Shaping a minibinder against the bacterial peroxiredoxin Bcp

The target is the putative peroxiredoxin Bcp: MNKIKAGDKAPIFNAKNQDNKDISLYSFGNKTIILYFYPKDMTKGCTIENKEFSELIKEFDILDAVIIGISPDSIESHKKFITKENLKQMLISDSTKEIANSYGVWVEKSMYGRKYMGILRSTFIIKDGIIKEAFYNVKSSGHAEKILNMLKNF

The starting binder has 86 residues: SEEELVRDFMDAYNRVQEIFTDDKELSRIFIEYRERFRELARRFLRMELSFEDRKRILTPGERKVFMSALEAFLQDMEDLREEAQQ

Predicted complex (target, then binder):
């Protein structure tokens, strides 16, 4: 199975954000989209990742980039998560996992001898409907700054 | 820490254990993870968990809370495991 890579067309997405508004790949004009998949709201690693992106949002805005987090959690969960952690970016709900599956990041995981499906922590940089970079199996801490620094060198 | 994550989950898990579930599918999941939870409690909390096999019908909300807590625990342990591997 071929992973999505730079130069590929970004899979189209349509999902509701934390305010129940429809968000799609085309909602942001010519802006660069930083689409990051994280497994679950309110977990320690995902909280770190989301807070670090939130802390850098103005830096991304200066570079004309929009930060969009996506997880299988409900819009209600996203709204609570944003409120609790004072997050500034948009979170979209992929409760059916159809978007994660189209991006190839709904994967089999194993813990304690049991297998289950889950989100592979990942990030996609998208511009004009094209994947500019794809990052798989990323770490929660330090990742947002890595993405920002890479974007500065584009 | 691993101890903190296991303690937080065991607190949530024990409340579900005390209430019980009559949901056949959820009961099977509960039983499948029982020995793993006992092992984790021994390893990280130095305690022996005692379980009773009682059942009641959980509301959809209670089922959602239990499954969410399990998913969060597995994700946090996965993150800790991957950080240790560097």
């Amino acid at each position: 199975m071929n992973k999505i890579k730079a130069g590929d067309k970004a899979p189209i997405f349509n999902a509701k954000n934390q305010d129940n508004k429809d968000i799609s790949l085309y909602s942001f004009g010519n802006k660069t989209i930083i689409l990051y998949f994280y497994p679950k709201d309110m977990t320690k690693g995902c909280t770190i990742e989301n807070k670090e992106f939130s802390e850098l949002i103005k830096e991304f805005d200066i570079l004309d980039a929009v930060i969009i987090g996506i997880s299988p959690d409900s819009i209600e969960s996203h709204k609570k998560f944003i409120t609790k952690e004072n997050l500034k970016q948009m979170l979209i709900s992929d409760s059916t996992k159809e978007i994660a599956n189209s991006y190839g990041v709904w994967v089999e995981k194993s813990m304690y001898g049991r297998k289950y499906m889950g989100i592979l922590r990942s990030t996609f940089i998208i511009k004009d409907g094209i994947i500019k970079e794809a990052f798989y199996n990323v770490k929660s801490s330090g990742h947002a700054e890595k993405i920002l620094n890479m974007l500065k060198n584009f | 820490s691993e101890e903190e994550l296991v303690r937080d989950f065991m607190d949530a898990y024990n409340r579900v254990q005390e209430i019980f579930t009559d949901d056949k599918e959820l009961s099977r999941i509960f039983i499948e993870y029982r020995e793993r939870f006992r092992e984790l409690a021994r390893r990280f909390l130095r305690m022996e968990l005692s379980f009773e096999d009682r059942k009641r019908i959980l509301t959809p909300g209670e089922r959602k809370v239990f499954m969410s807590a399990l998913e969060a625990f597995l994700q946090d342990m996965e993150d800790l495991r991957e950080e240790a591997q560097q």

The target site combines a stretch from Pro39 to Cys46, a helix bearing Lys80 and Lys84, and strands and a loop running from Lys109 to Tyr116, with Arg121 nearby. It mixes positive charges with exposed methionines and tyrosines. All structures and binding outcomes here come from computer prediction, not experiment.

Each design makes substitutions in the binder, and is built on and compared with the best design so far.

Problem: The starting binder has no reliable placement on the target. What do Glu71→Met and Glu78→Pro, both in helix 4, do?

Solution: The design is predicted to bind worse and still finds no clear placement. Proline may disrupt the helix, though its effect is not isolated.

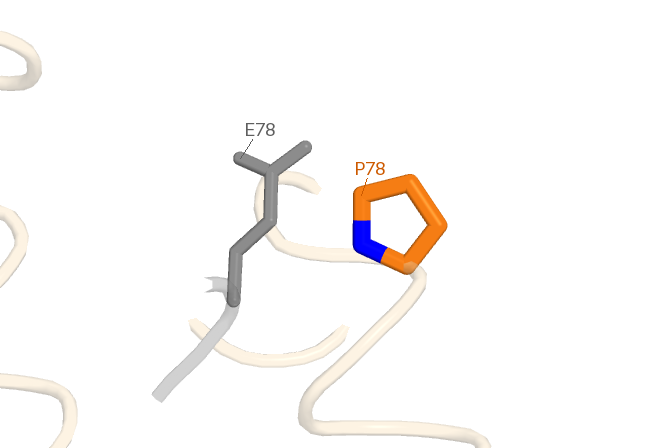
Glu78→Pro, with no target residue nearby; close-ups show old side chains in gray, new ones in orange and target residues in blue. The close-ups each come from a single predicted structure, whose polar contacts are dashed; the discussion ignores those that don't recur across predictions.

Problem: Still without known contacts, what about Glu18→Ile and Phe20→Tyr in helix 1, with Ser68→Asp and Gln75→Ile in helix 4?

Solution: This design is predicted to bind better, and all four substitutions are carried forward. Asp68 forms a salt bridge with target Lys40, and Ile75 packs against target Pro39, Lys40 and Thr43, while Ile18 and Tyr20 make no lasting contact. Complementary charge beside nonpolar packing plausibly anchors helix 4, but no single substitution can take the credit.

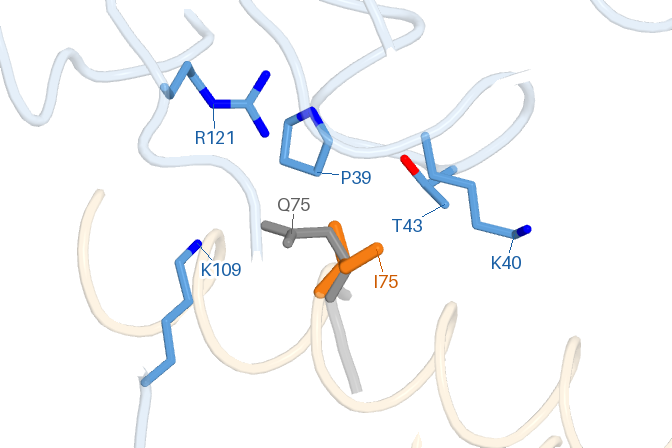
Gln75→Ile with target Pro39, Lys40, Thr43, Lys109 and Arg121.

Problem: Besides Ile75's contacts, binder Tyr33 rests on target Tyr112 and Arg114, Asp76 hydrogen-bonds to the backbone of target Lys44, and Glu78 pairs with target Lys109. How do Tyr33→His, Ile75→Met, Asp76→Pro and Glu78→Lys fare?

Solution: Predicted binding is much worse, with no dependable placement. Likely contributors are a proline within helix 4 and a lysine facing target Lys109.

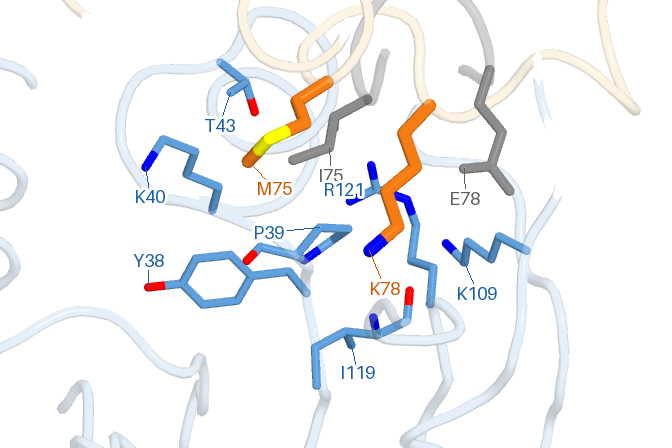
Glu78→Lys and Ile75→Met, overlaid on the earlier placement, with target Pro39, Lys40, Thr43 and Lys109.

Problem: Binder Asp76 and Glu78 meet target lysines, Glu82 grazes target Asn137, and Ala84 has no stable partner. What follows from Asp76→Ser, Glu78→Arg, Glu82→Leu and Ala84→Ile?

Solution: The design is predicted to bind much worse, and its placement becomes uncertain. Removing three acids and adding an arginine probably suits this positive surface poorly.

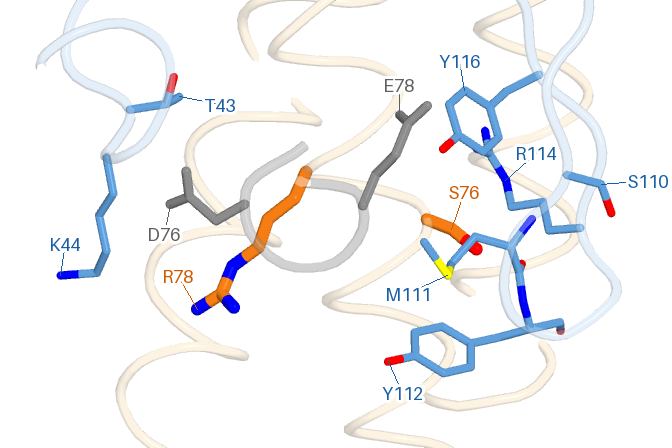
Glu78→Arg and Asp76→Ser, overlaid on the earlier placement, with target Lys44, Met111 and Tyr116.

Problem: Binder Phe73 lies against target Tyr112. What does the added hydroxyl of Phe73→Tyr do?

Solution: Predicted binding is about the same, and Phe73 stays. The binder shifts: Tyr73 leaves target Tyr112 and Met77 leaves target Met111, while Asp8 reaches target Arg114. The gain may offset the losses.

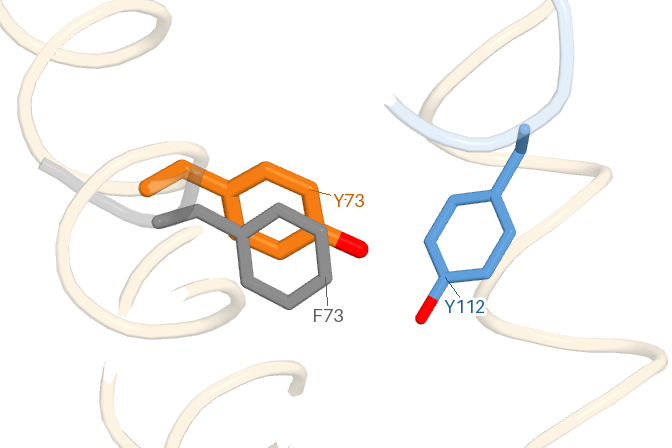
Phe73→Tyr with target Tyr112.

Problem: Binder Asp68 and Ile75 meet target Lys40, Tyr33 meets target Tyr112 and Arg114, and Arg81 brushes target Met111. What about Tyr33→Gln, Asp68→Ser, Ile75→Gln and Arg81→Met?

Solution: This combination is predicted to bind worse and has no settled placement. It undoes both earlier helix 4 substitutions, which supports their value without isolating it.

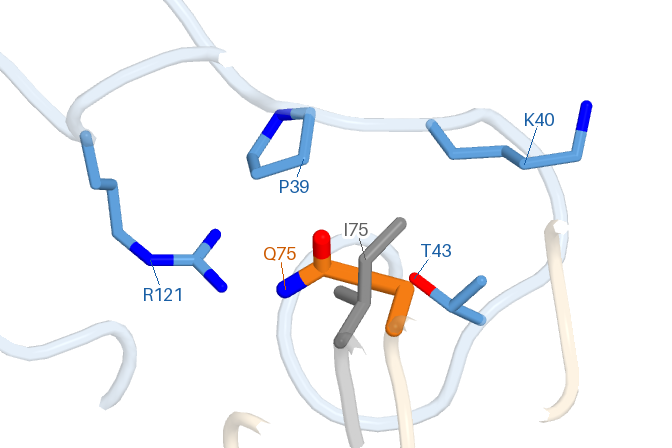
Ile75→Gln with target Pro39, Lys40, Thr43 and Arg121.

Problem: Binder Glu25 in helix 2 has no regular contact, while Glu78 pairs with target Lys109. How do Glu25→Ile and Glu78→Leu compare?

Solution: The design is predicted to bind worse, with no clear placement. Leucine cannot form the salt bridge. Every replacement of Glu78 so far accompanies a decline, though always alongside other substitutions.

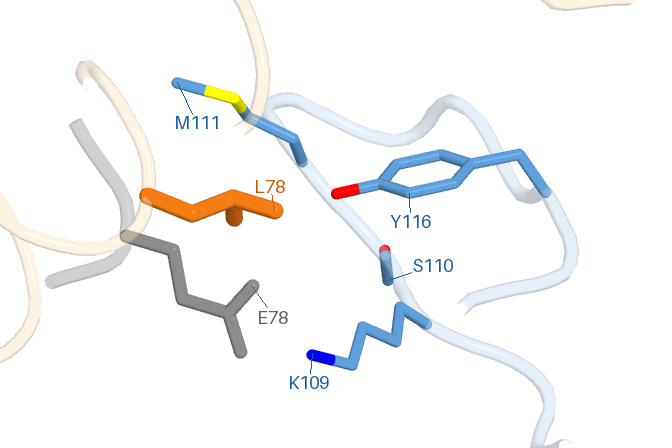
Glu78→Leu with target Lys109, Ser110, Met111 and Tyr116.

Problem: Binder Leu74 nestles against target Met111 and Tyr116. What happens with Leu74→His?

Solution: This substitution alone makes predicted binding much worse and leaves the placement unresolved. A polar ring probably fits badly against these largely nonpolar side chains.

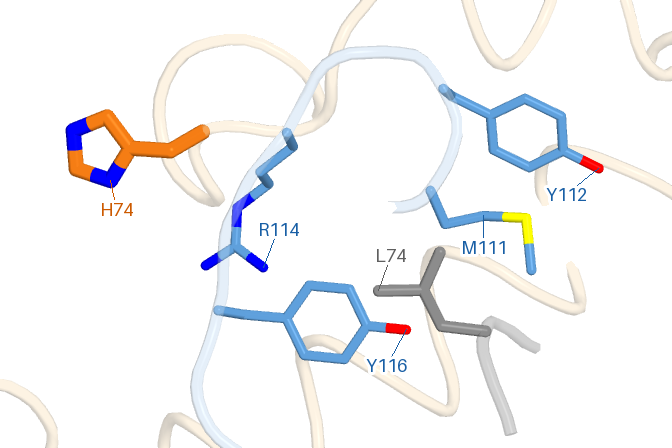
Leu74→His, overlaid on the earlier placement, with target Met111, Tyr112, Arg114 and Tyr116.

Problem: Binder Met77 touches target Met111, and Ala84 has no stable contact. What do Met77→Thr and Ala84→Ser change?

Solution: The prediction hardly moves, and neither is kept. Thr77 contacts target Met111 and Tyr112, while Ser84 stays free. A shorter side chain seems sufficient at position 77.

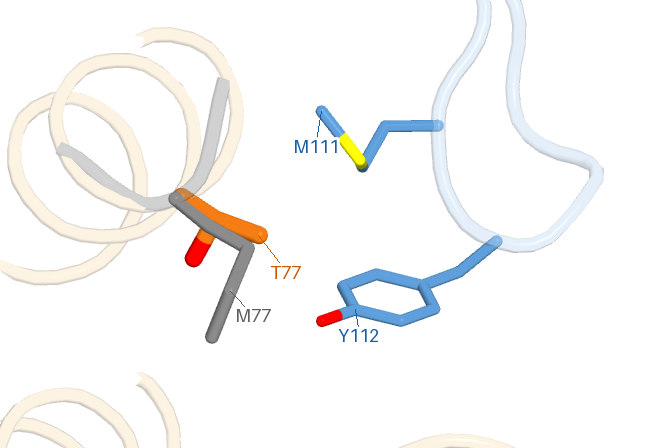
Met77→Thr with target Met111 and Tyr112.

Problem: Binder Met47, in the loop after helix 2, makes no consistent target contact. What does Met47→Gly do?

Solution: The design is predicted to bind much better and becomes the best design so far. Gly47 only grazes target Arg114, but the binder shifts. In helix 1, Asp11 gains a salt bridge with target Lys44, and Arg15 hydrogen-bonds to the backbone of target Met42, despite nearing the like charge of Lys44. Glycine allows backbone shapes that other residues resist, so it may let the loop relax and helix 1 engage.

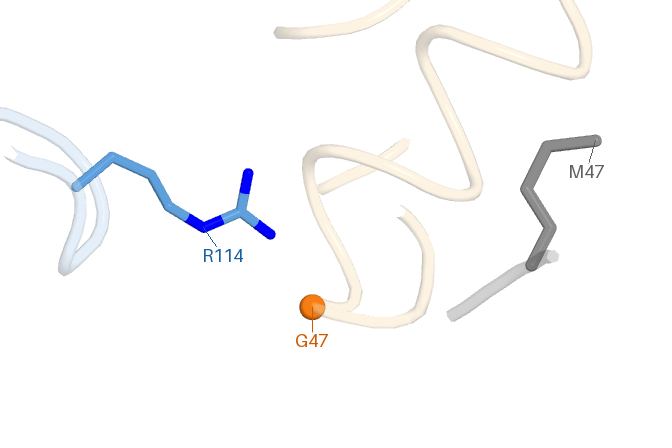
Met47→Gly, with the old binder overlaid on the new placement, near target Arg114.

Problem: Binder Leu5 now rests on target Tyr112, Arg15 meets target Met42 and Lys44, Glu48 brushes target Arg114, and Asp76 bonds to the backbone of target Lys44. What about Leu5→Ile, Arg15→Lys, Glu48→Ala and Asp76→Tyr?

Solution: Together they are predicted to bind much worse. Ile5 and Tyr76 still pack and Ala48 loses touch, but the backbone hydrogen bonds from positions 15 and 76 disappear. So do Asp11's salt bridge and binder contacts with target Ser77 and Lys80. New contacts along helix 4 apparently cannot compensate.

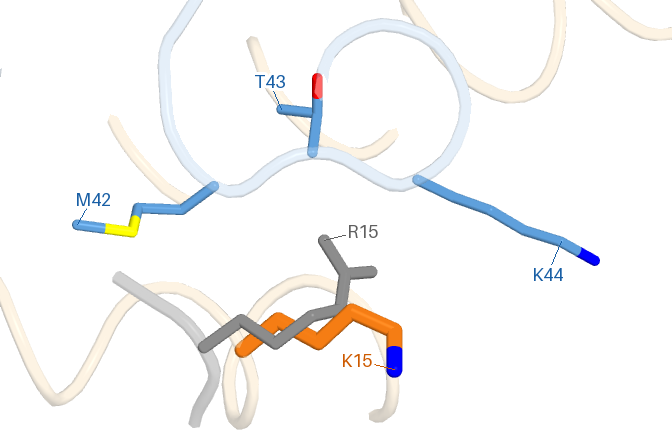
Arg15→Lys with target Met42, Thr43 and Lys44.

Problem: Binder Asp79 forms a salt bridge with target Arg121. How does the longer acid of Asp79→Glu fare?

Solution: Predicted binding is essentially unchanged, so Asp79 remains. Glu79 keeps the bridge, touches target Gly45 and hydrogen-bonds to target Ser140. Extra contacts need not bring an improvement.

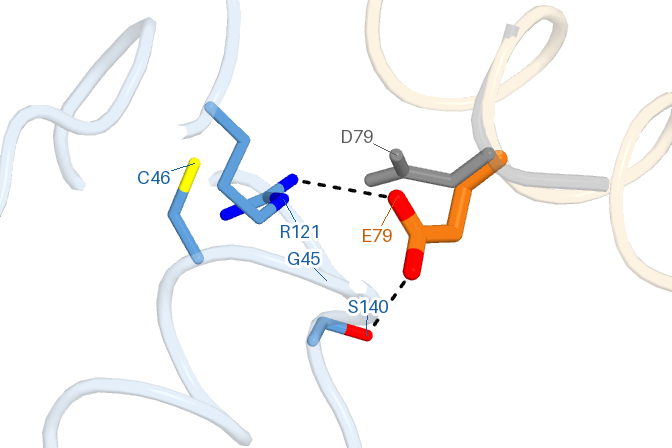
Asp79→Glu with target Gly45, Cys46, Arg121 and Ser140.

Problem: What about Asp79→Arg, which reverses the charge facing target Arg121?

Solution: The design is predicted to bind much worse and loses its defined placement. Repulsion probably replaces attraction. Since glutamate is tolerated, charge seems to matter more here than exact length.

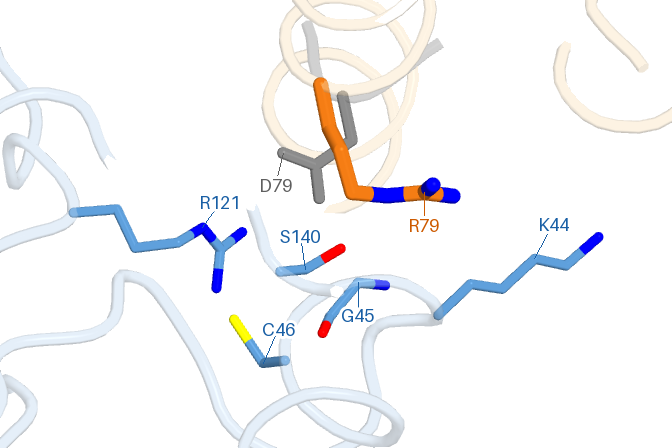
Asp79→Arg with target Lys44, Gly45, Cys46, Arg121 and Ser140.

Problem: Binder Leu45 in helix 2 packs against target Tyr112. What is the effect of Leu45→Tyr?

Solution: Binding is predicted to be much worse. Tyr45 holds no contact, and the binder shifts, losing Asp11's salt bridge and Arg15's hydrogen bond. The larger ring may not fit where leucine does.

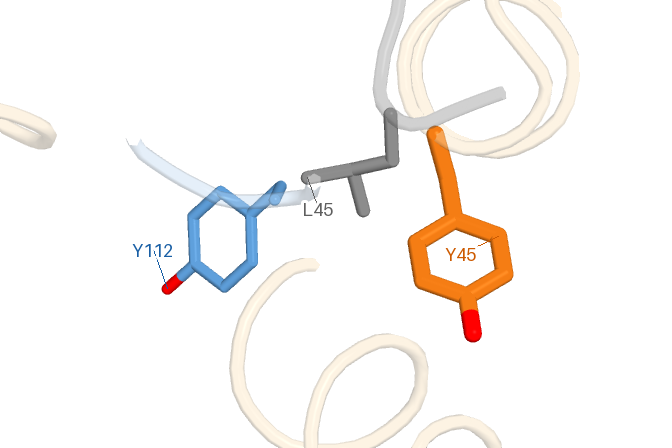
Leu45→Tyr, with the old binder overlaid on the new placement, near target Tyr112.

Problem: Binder Leu49 hydrogen-bonds through its backbone to target Arg114. Arg81 bonds to the backbone of target Ser110 and leans on target Met111. How do Leu49→Arg and Arg81→Leu fare?

Solution: The pair is predicted to bind much worse. Both hydrogen bonds vanish, and helix 1 trades its links to target Met42 and Lys44 for contacts with Tyr112 and Arg114. Leucine's side chain cannot donate a hydrogen bond, and Arg49 may repel target Arg114; either could contribute.

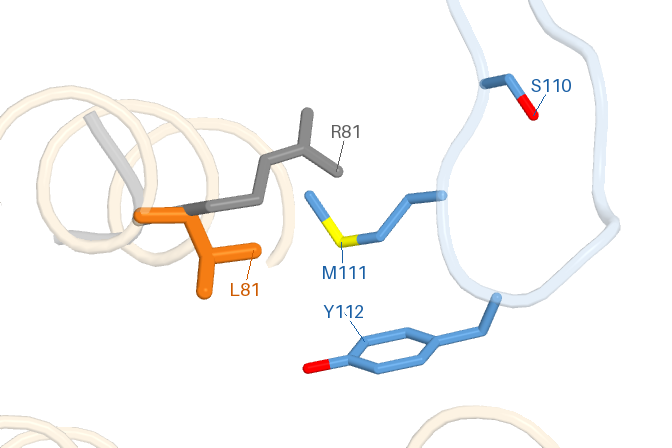
Arg81→Leu with target Ser110, Met111 and Tyr112.

Problem: Binder Tyr20 lightly touches target Lys80, and Phe73 rests on target Tyr112. What do Tyr20→Asp and Phe73→Gln do?

Solution: Predicted binding becomes much worse. Asp20 sits against target Glu76, another acid, and Gln73 loses contact. Binder Ile18 also leaves target Met42 and Lys84, and Asp11's bridge breaks. Tyr73 earlier lost its contact without penalty, so charge repulsion or poorer packing within the binder may matter more.

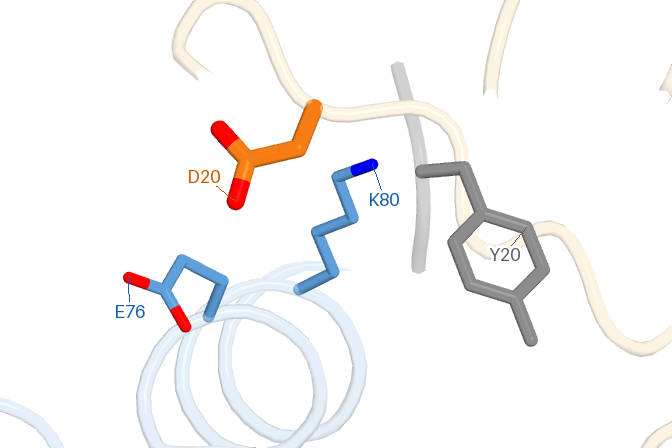
Tyr20→Asp, with the old binder overlaid on the new placement, near target Glu76 and Lys80.

Problem: Binder Asp11 pairs with target Lys44, and Arg81 meets target Ser110 and Met111. What comes of Asp11→Asn and Arg81→Trp?

Solution: This design is predicted to bind much worse. Neutral Asn11 loses the bridge, and Trp81 packs on target Met111 and Tyr112 without bonding to Ser110. Helix 1 moves toward target Tyr112 and Arg114. Added bulk seems a poor replacement for these polar links, though the two effects cannot be separated.

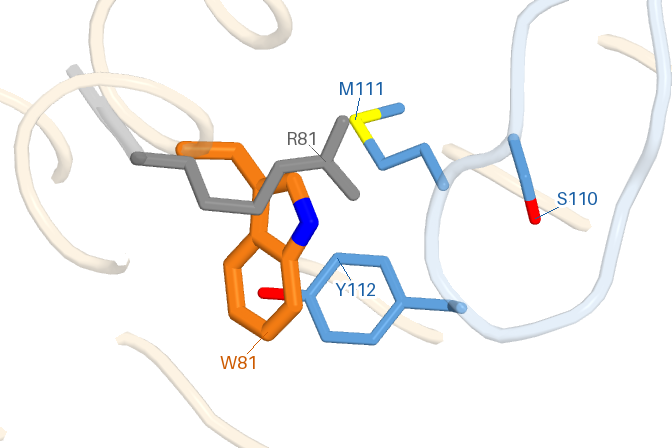
Arg81→Trp with target Ser110, Met111 and Tyr112.

Problem: Binder Phe44 in helix 2 packs against target Arg114 and hydrogen-bonds to it through the backbone. What about Phe44→Asn?

Solution: Much worse binding is predicted. Asn44 loses both interactions, and the binder shifts, again releasing the bonds from Asp11 and Arg15. The ring probably supports the arginine and helps hold the binder's own backbone in place.

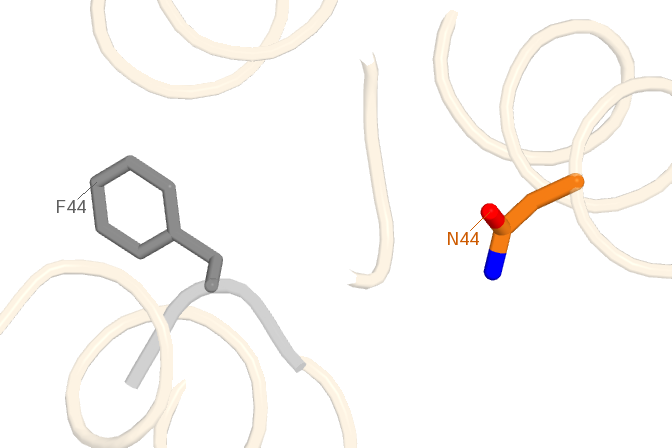
Phe44→Asn, with the old binder overlaid on the new placement and no target residue nearby.

Problem: In the current placement, neither binder Tyr33 in helix 2 nor Gln85 in helix 4 keeps a target contact. What do Tyr33→Gln and Gln85→Asn do?

Solution: The design is predicted to bind better, and both are kept. Neither new residue makes lasting contact, so the interface does not explain the gain. Gln33 earlier appeared in a design that fared worse, but with different companions and while Tyr33 still touched the target.

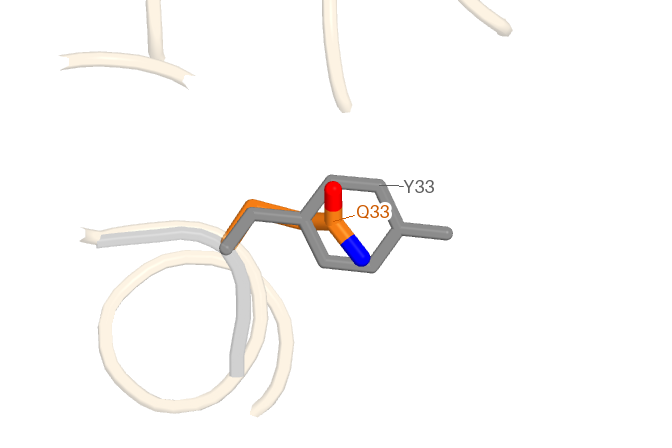
Tyr33→Gln, with no target residue nearby.

That design is the best overall, predicted to bind much better than the start and with a confidently modelled interface: SEEELVRDFMDAYNRVQIIYTDDKELSRIFIEQRERFRELARRFLRGELSFEDRKRILTPGERKVFMDALEAFLIDMEDLREEANQ

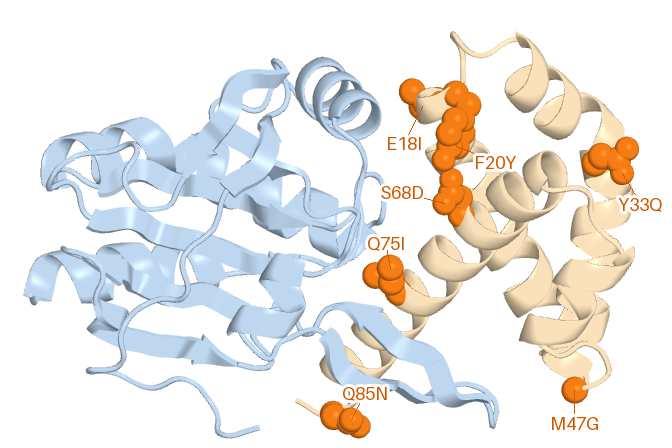
The final complex, with the target pale blue, the binder pale orange and side chains that differ from the start as orange spheres.

The predictions favor a binder that meets this target's positive charges with acids: Asp11 at target Lys44, Asp22 at Lys80, Asp68 at Lys40, Glu78 at Lys109 and Asp79 at Arg121. Only position 79 is tested alone, and either acid serves there. Binder Arg15, Asp76 and Arg81 add hydrogen bonds to the target backbone at Met42, Lys44 and Ser110.

They also favor well-fitted nonpolar side chains: binder Leu45 and Leu74 around target Tyr112 and Tyr116, Phe44 against target Arg114, Ile75 by target Pro39 and Thr43, and Ile18 and Ile19 on target Met42. Glycine at binder position 47 appears to let helix 1 join in, while positions 73 and 77 tolerate some change in the earlier placement.

The predictions argue against positive charge at binder positions 78 and 79, polar replacements at 44 and 74, a bulky ring at 45, and probably proline in helix 4. They also discourage changes that pull helix 1 away from target Met42 and Lys44, even when new contacts form elsewhere.